The target is the 8-oxoguanine DNA glycosylase/AP lyase from Syntrophoarchaeum: MWLTSKKELILEIERLLDSPVRDKVRSRMLEFDLNHRMDTEWWFDELCFCLLTANANAARVLEIWRKMKIEGLFIAGSLGEVRDALKTLGYRFYNKRALYIIEARSHLTTLKHDVTSFEEPQDARDWLCGIKGIGMKEASHFLRNVGYRDLAILDRHILRLMDEHGLINGIRWGHGLSRRRYLDIESSFRGFSQEIGLPPGELDLYLWYIKTGCVVK

The starting design is a 65-residue minibinder with two helices: MEDEEDIRDMIEFLMELIEEAMEIREEMKHGGGRSRSSLQARMEFLLEFIIDIAASIRRKAKRRR

Backbone model:
Amino acid sequence: MWLTSKKELILEIERLLDSPVRDKVRSRMLEFDLNHRMDTEWWFDELCFCLLTANANAARVLEIWRKMKIEGLFIAGSLGEVRDALKTLGYRFYNKRALYIIEARSHLTTLKHDVTSFEEPQDARDWLCGIKGIGMKEASHFLRNVGYRDLAILDRHILRLMDEHGLINGIRWGHGLSRRRYLDIESSFRGFSQEIGLPPGELDLYLWYIKTGCVVK
Amino acid sequence: MEDEEDIRDMIEFLMELIEEAMEIREEMKHGGGRSRSSLQARMEFLLEFIIDIAASIRRKAKRRR
């Protein structure tokens, strides 16, 4: 593995900002703003998206999630119906993740109210981490997808990219981040986002585009 | 009642999205600052979002019995 400079990464992001990719990213960011205006059931569907992205490719999960959402399965499907839909649609961890979805329903009716009651998004994130299957990364991802722009979504790809470009060091691969380490790396990510002039949640989309050639969710 | 108010709010939101879709259609016909492929991608996004809202309204309406 070779290291590339932070300057090379900035130049690539700046190139994308001057390209049609900018319109696609802005459209995705608008989608997250629209999600913020929706009700608690809509927010629960978004939470289920993040439950399904753990240990899975986000693009594949997006197609599965859309089909299940339109059928109302996250809100009202039985454990068997959710599990069988995940299995039939090709989701590998269908047993465990179906259980997480059903158990998360204890929060369904109040989810939006509970999240929006926190003055600081970081406190909402800590509260979300009490939900089985939701860690710091999943909580940050959910909050971004319902309109909170200033949290870093520190998944394996983002961490590897930061490490490769010298933005962080000392990553212990194969292990989750402690809360303290997550916050420390997030501070570095914010510094980088400020240098570029983008909110962390938007910068994440460009970094994923560099890897995938697609504007992800 | 909460569901009734939620449905009304969602319908008003649908109206906003339909208005944006109409603006995009006019821009595609007459030309503007955005490329045709960008406008087509935006239209596709709006229509998918509209379909999802309509499905949510339908599910809420069925529960009222």
């Amino acid at each position: 593995m070779w290291l590339t400079s932070k300057k090379e990464l900035i130049l690539e992001i700046e190139r994308l900002l001057d390209s049609p990719v900018r319109d696609k990213v802005r459209s995705r960011m608008l989608e997250f703003d629209l999600n913020h205006r929706m009700d608690t059931e809509w927010w629960f569907d978004e939470l289920c998206f993040c439950l399904l992205t753990a240990n899975a490719n986000a693009a594949r999960v997006l197609e599965i999630w859309r089909k299940m959402k339109i059928e109302g399965l996250f809100i009202a499907g039985s454990l068997g119906e959710v599990r069988d839909a995940l299995k039939t649609l090709g989701y590998r961890f269908y047993n465990k993740r179906a259980l997480y979805i059903i158990e998360a329903r204890s929060h369904l009716t109040t989810l939006k109210h509970d999240v929006t009651s926190f003055e600081e998004p970081q406190d909402a994130r800590d509260w979300l981490c009490g939900i089985k299957g939701i860690g710091m990364k999943e909580a940050s991802h959910f909050l971004r997808n319902v309109g909170y722009r200033d949290l870093a979504i520190l998944d394996r790809h983002i961490l590897r990219l930061m490490d490769e470009h010298g933005l962080i060091n000392g990553i212990r691969w194969g292990h989750g981040l402690s809360r303290r380490r997550y916050l420390d790396i997030e501070s570095s990510f914010r510094g980088f986002s400020q240098e570029i002039g983008l909110p962390p949640g938007e910068l994440d989309l460009y970094l994923w585009y560099i890897k995938t050639g697609c504007v992800v969710k | 009642m909460e569901d009734e108010e939620d449905i009304r709010d969602m319908i008003e939101f649908l109206m906003e999205l339909i208005e944006e879709a109409m603006e995009i259609r006019e821009e595609m016909k007459h030309g503007g600052g955005r490329s045709r492929s960008s406008l087509q991608a935006r239209m596709e996004f709006l229509l998918e979002f509209i379909i999802d809202i309509a499905a949510s309204i339908r599910r809420k309406a069925k529960r009222r019995r």

The site is mostly helical, with a hydrophobic patch formed by target L30, L34, M38 and W42. Binder M10 and F13 on helix 1, and F45, F49 and I53 on helix 2, lie against it. Around the rim, binder E16 pairs with target R37, binder K60 and R63 meet an acidic spot at target D39 and E41, and binder R59 reaches the backbone of target I70.

All structures and binding changes here are computed predictions, and none has been checked by measurement.

## Design 1: F45Q

Against the starting design, F45Q likely loses on predicted binding. Binder F45, on helix 2, rests against target E31 and L34. Glutamine gives up both and turns to target S27, hydrogen bonding to its backbone. Binder R42 also leaves target L30.

New salt bridges from binder E48 and D52 to target R66 and K69, respectively, do not make up the difference. My reading is that this position prefers a nonpolar side chain. F45 stays.

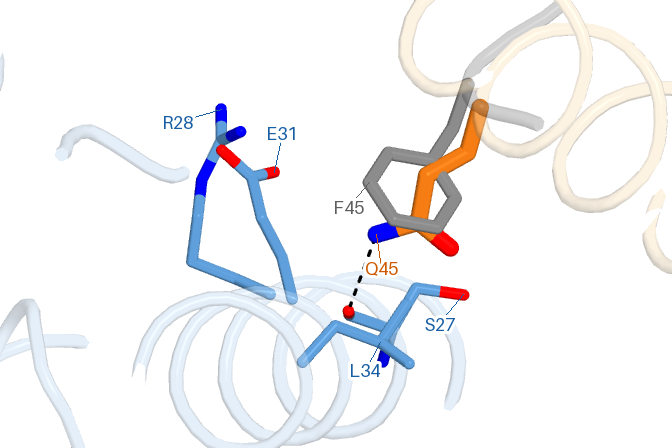
F45Q, with the old side chain in gray, the new one in orange, and target S27, R28, E31 and L34 in blue. In every panel, a dashed line is a polar contact in that particular model; the text goes by what most predictions agree on, which may be fewer bonds.

## Design 2: R63K

After R63K, the predicted affinity for the target is lower. Binder R63, in the tail after helix 2, forms a salt bridge with target E41, whereas the lysine has no reliably placed conformation. The charge is unchanged, so arginine's longer reach and broader hydrogen-bonding group probably matter. R63 is retained.

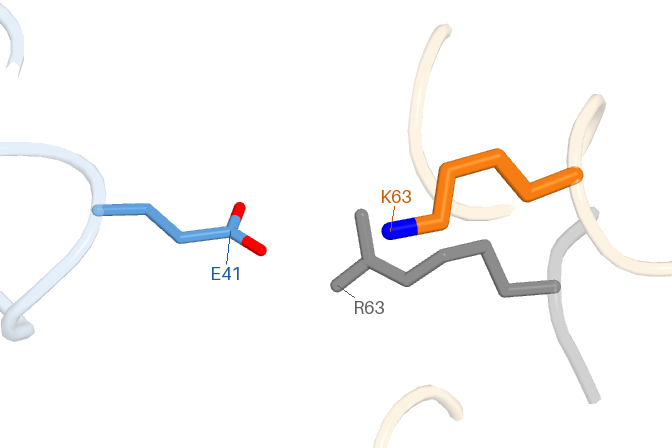
R63K beside target E41.

## Design 3: S56Y

Carrying S56Y, the modelled complex appears more stable than the starting one. Binder S56, on helix 2, makes no lasting contact. Tyrosine lies against target M38, D39 and W42, and hydrogen bonds to D39 and the backbone of W42.

Elsewhere, binder S38 gains a hydrogen bond to target D23, while binder R42, F49 and D52 lose contact with target L30, M38 and W42, respectively. Filling unused space with a ring that can also hydrogen bond seems to outweigh those losses. This becomes the best design so far.

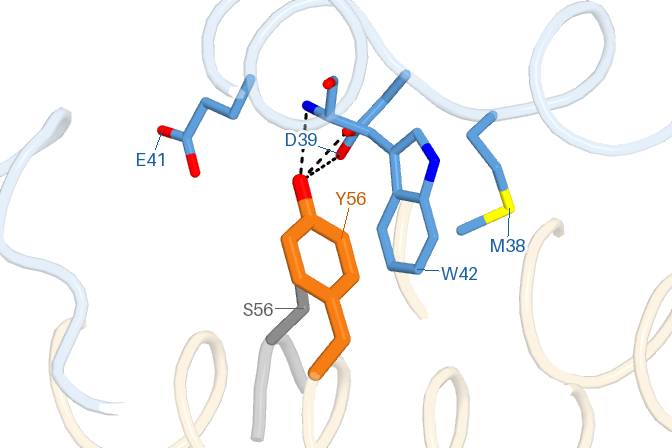
S56Y with target M38, D39, E41 and W42.

## Design 4: Y56K

Against the best design so far, Y56K is predicted to lose heavily on binding. The lysine forms salt bridges with target D39 and E41 and still touches W42, but binder K60 loses its own bridges to the same acids.

The new charge thus appears to displace a neighbor's interactions while sacrificing the tyrosine's ring and hydrogen bonds. Extra packing by binder F49 and D52 does not compensate, and Y56 stays.

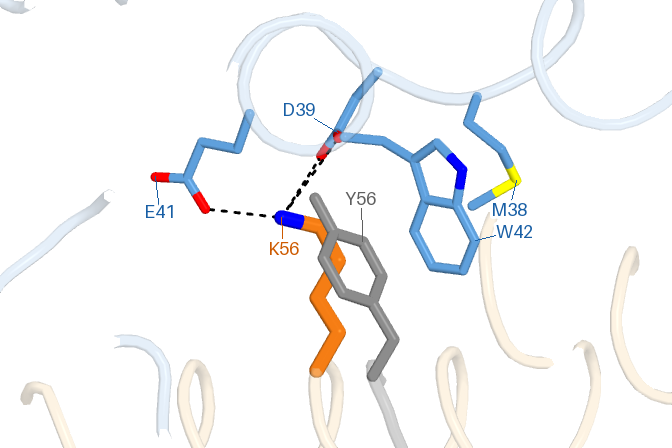
Y56K with target M38, D39, E41 and W42.

## Design 5: F13Y

After F13Y, the computed affinity is much lower. Binder F13, on helix 1, nestles against target L34, R37 and M38, and tyrosine keeps R37 and M38 but loses L34. The added hydroxyl may be hard to accommodate in this largely nonpolar spot, though the contact change is small for so large a drop. The mutation is discarded.

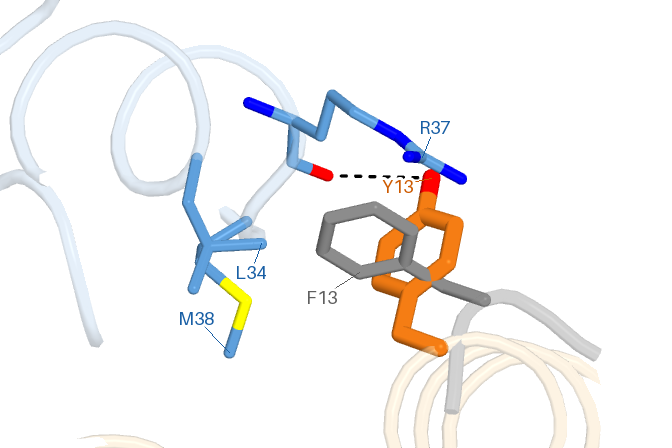
F13Y among target L34, R37 and M38.

## Design 6: L46W

With L46W, the predicted complex appears less stable than the best design so far. Binder L46, on helix 2, only grazes target L30 and L34, while tryptophan makes firmer contact with L34. The contacts do not explain the loss, although the bulky ring could crowd its neighbors. L46 stays.

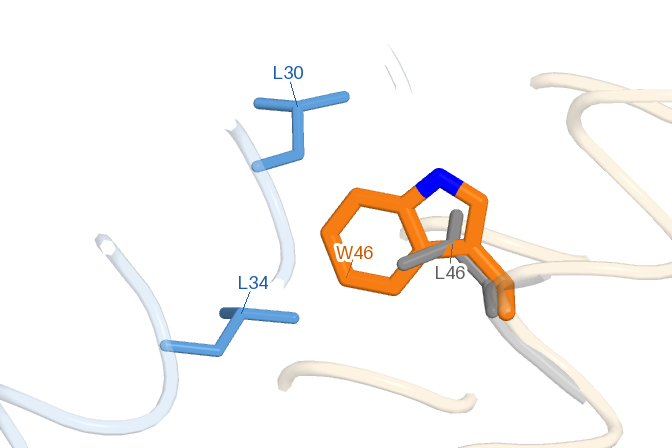
L46W near target L30 and L34.

## Design 7: K60H

Compared with the best design so far, K60H likely loses on predicted binding. Binder K60, late in helix 2, forms salt bridges with target D39 and E41, which histidine hardly reaches. Being shorter and mostly uncharged at neutral pH, histidine is presumably a poor partner for the acids from here. K60 is kept.

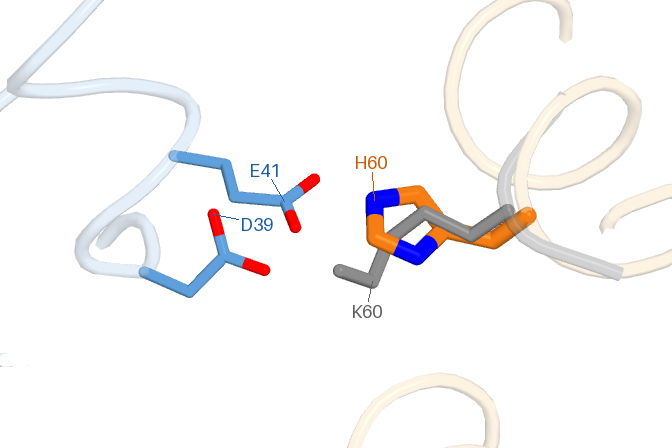
K60H beside target D39 and E41.

## Design 8: F49R

After F49R, the affinity is expected to be lower. Binder F49, in the middle of helix 2, covers target L34 and W42. Arginine lies along target E31 and L34 and leaves W42, and binder S38 loses its hydrogen bond to target D23. Putting a charge in place of a ring over the hydrophobic patch is the probable cost. F49 stays.

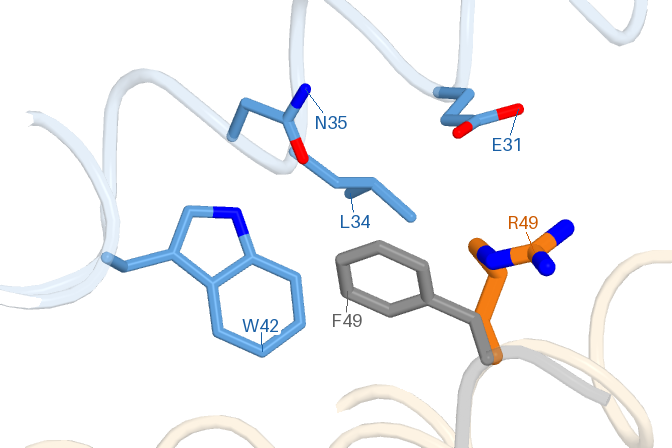
F49R with target E31, L34, N35 and W42.

## Design 9: Y56H

Carrying Y56H, the modelled complex appears more stable than the best design so far. Histidine keeps the hydrogen bond to target D39 and the packing against W42, and adds contact with E41. It gives up target M38 and the bond to the W42 backbone. Meanwhile binder F49 regains target M38, binder D6 touches target D39, and binder F45 loses a contact with target S27.

A smaller polar ring may fit this boundary between hydrophobic and acidic surface better, and unlike lysine it leaves the salt bridges of binder K60 intact. H56 is carried forward.

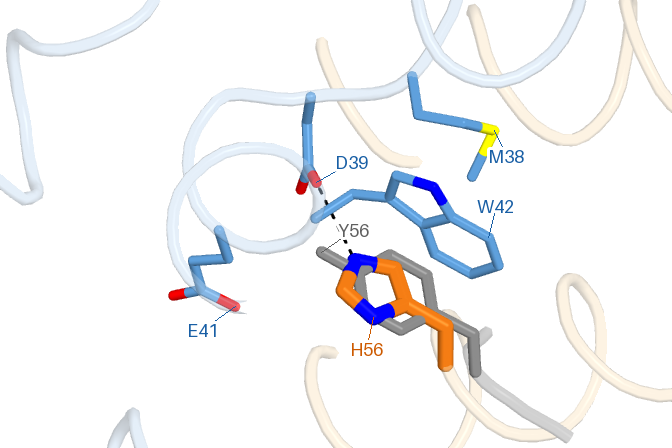
Y56H with target M38, D39, E41 and W42.

## Design 10: F13Y alongside H56

Against the best design so far, now containing H56, F13Y likely loses on computed binding. This time tyrosine keeps target L34, R37 and M38 and even hydrogen bonds to the L34 backbone, but binder F49 loses target M38.

Losing L34 therefore cannot explain both tyrosine results. A cost for burying the hydroxyl would fit both, though that is an inference. F13 stays.

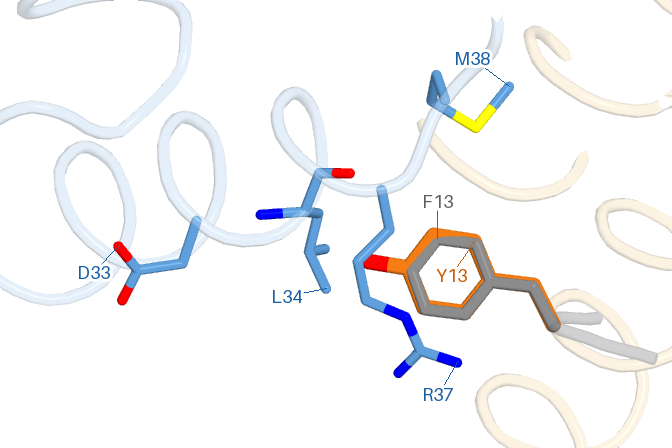
F13Y with target D33, L34, R37 and M38.

## Design 11: S37R

After S37R, the predicted affinity is about the same. Neither serine nor arginine at this binder position, early in helix 2, holds a contact with the target, which probably explains the tie. Binder F49 trades target M38 for E31. The mutation is not carried forward.

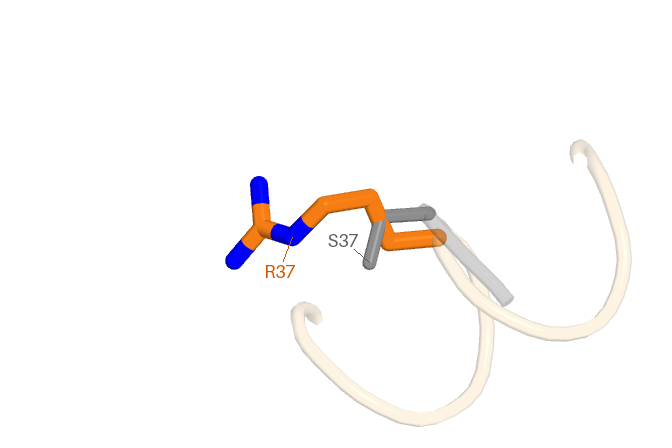
S37R on the binder, with no target residue close enough to draw.

## Design 12: S38E

With S38E, the modelled complex appears about as stable as the best design so far. Binder S38 now only brushes target D23, and glutamate puts a like charge near that acid, while binder R42 regains target L30. The repulsion may be weak at this edge of the site, or offset by the packing. S38 stays.

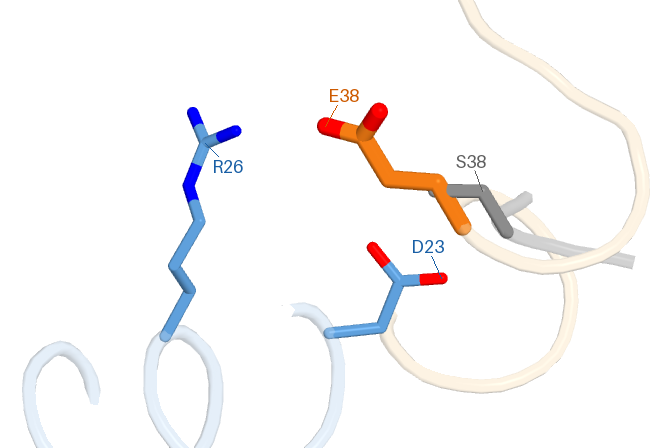
S38E near target D23 and R26.

## Design 13: A41S

Against the best design so far, A41S likely ties on predicted binding. This binder position on helix 2 has no persistent target contact with either side chain, so the hydroxyl seems to have nothing to engage. A41 is kept.

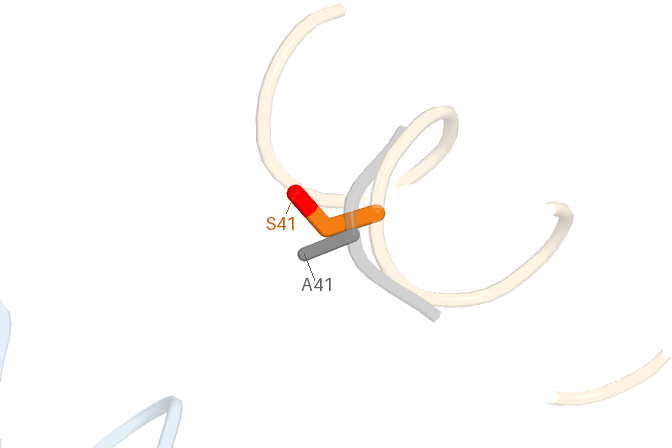
A41S on the binder, with no target residue near enough to show.

## Design 14: F45I

After F45I, the computed affinity is essentially unchanged. Binder F45 here touches target L30, E31 and L34, while isoleucine touches S27 and E31. Binder L17 loses target L34, but binder S37 hydrogen bonds to target D23, and binder R42 and F49 pick up target L30 and N35, respectively.

Glutamine also left target L34 and was predicted to weaken binding, so staying nonpolar may matter more than keeping the ring, although the two were tested in different backgrounds. F45 stays.

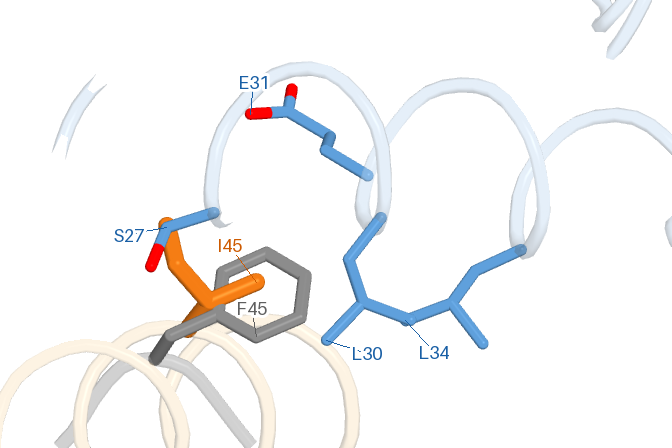
F45I with target S27, L30, E31 and L34.

## Design 15: R59D

Carrying R59D, the predicted complex appears roughly as stable as the best design so far. Binder R59, near the end of helix 2, leans on target I70 and hydrogen bonds to its backbone, while aspartate makes only glancing contact. A tie despite the charge reversal suggests those interactions contribute little. The mutation is not adopted.

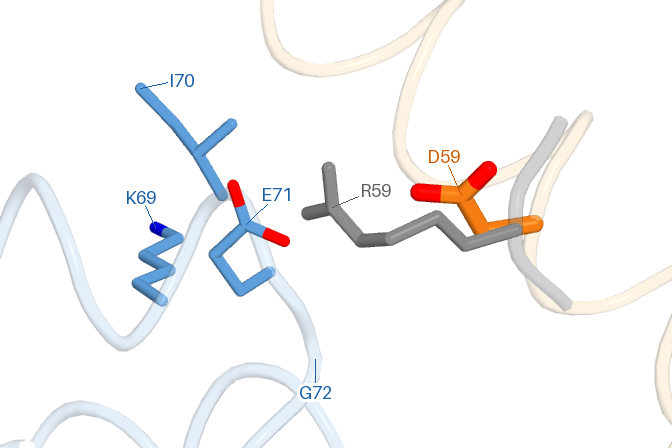
R59D beside target K69, I70, E71 and G72.

## Design 16: R59P

Against the best design so far, R59P is predicted to lose on binding by a wide margin. Proline keeps no stable contact with target I70, but aspartate gave up most of that contact without a clear penalty. The likelier cause is the backbone: proline lacks the amide hydrogen a helix needs and may distort helix 2 beside binder K60. R59 stays.

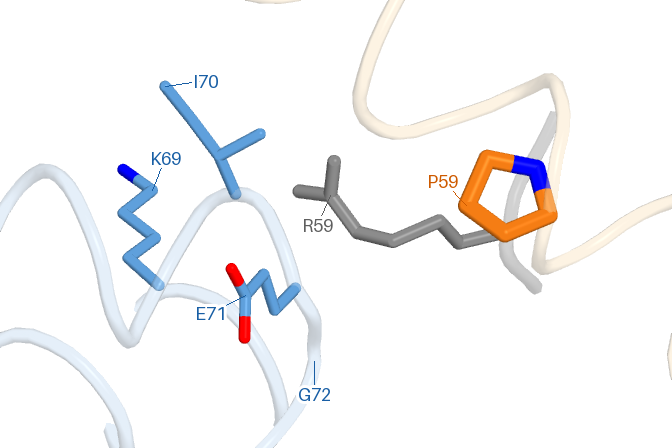
R59P beside target K69, I70, E71 and G72.

## The final design and what this target wants

The best overall is design 9, which differs from the start only by S56H and is predicted to bind far better: MEDEEDIRDMIEFLMELIEEAMEIREEMKHGGGRSRSSLQARMEFLLEFIIDIAAHIRRKAKRRR

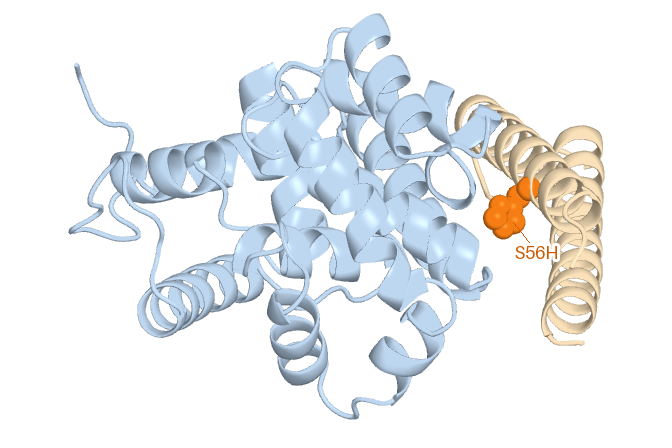
The whole final complex, with the target in pale blue, the binder in pale orange and the S56H side chain as orange spheres.

In this confidently modelled interface, the predictions favor a nonpolar center over target L34, M38 and W42. That means phenylalanine at binder positions 13 and 49, and phenylalanine or isoleucine at 45. Binder M10, L17 and I53 add packing and binder E16 pairs with target R37, though none of these was varied.

At target D39 and E41, they favor a hydrogen-bonding ring at binder position 56, histidine ahead of tyrosine, backed by lysine at 60 and arginine at 63. Binder positions 37, 38 and 41 tolerate the mutations tried, and 59 tolerates aspartate.

On the binder, the predictions argue against tyrosine at 13, glutamine at 45, tryptophan at 46, arginine at 49, a competing lysine at 56, the shorter replacements tried at 60 and 63, and proline at 59.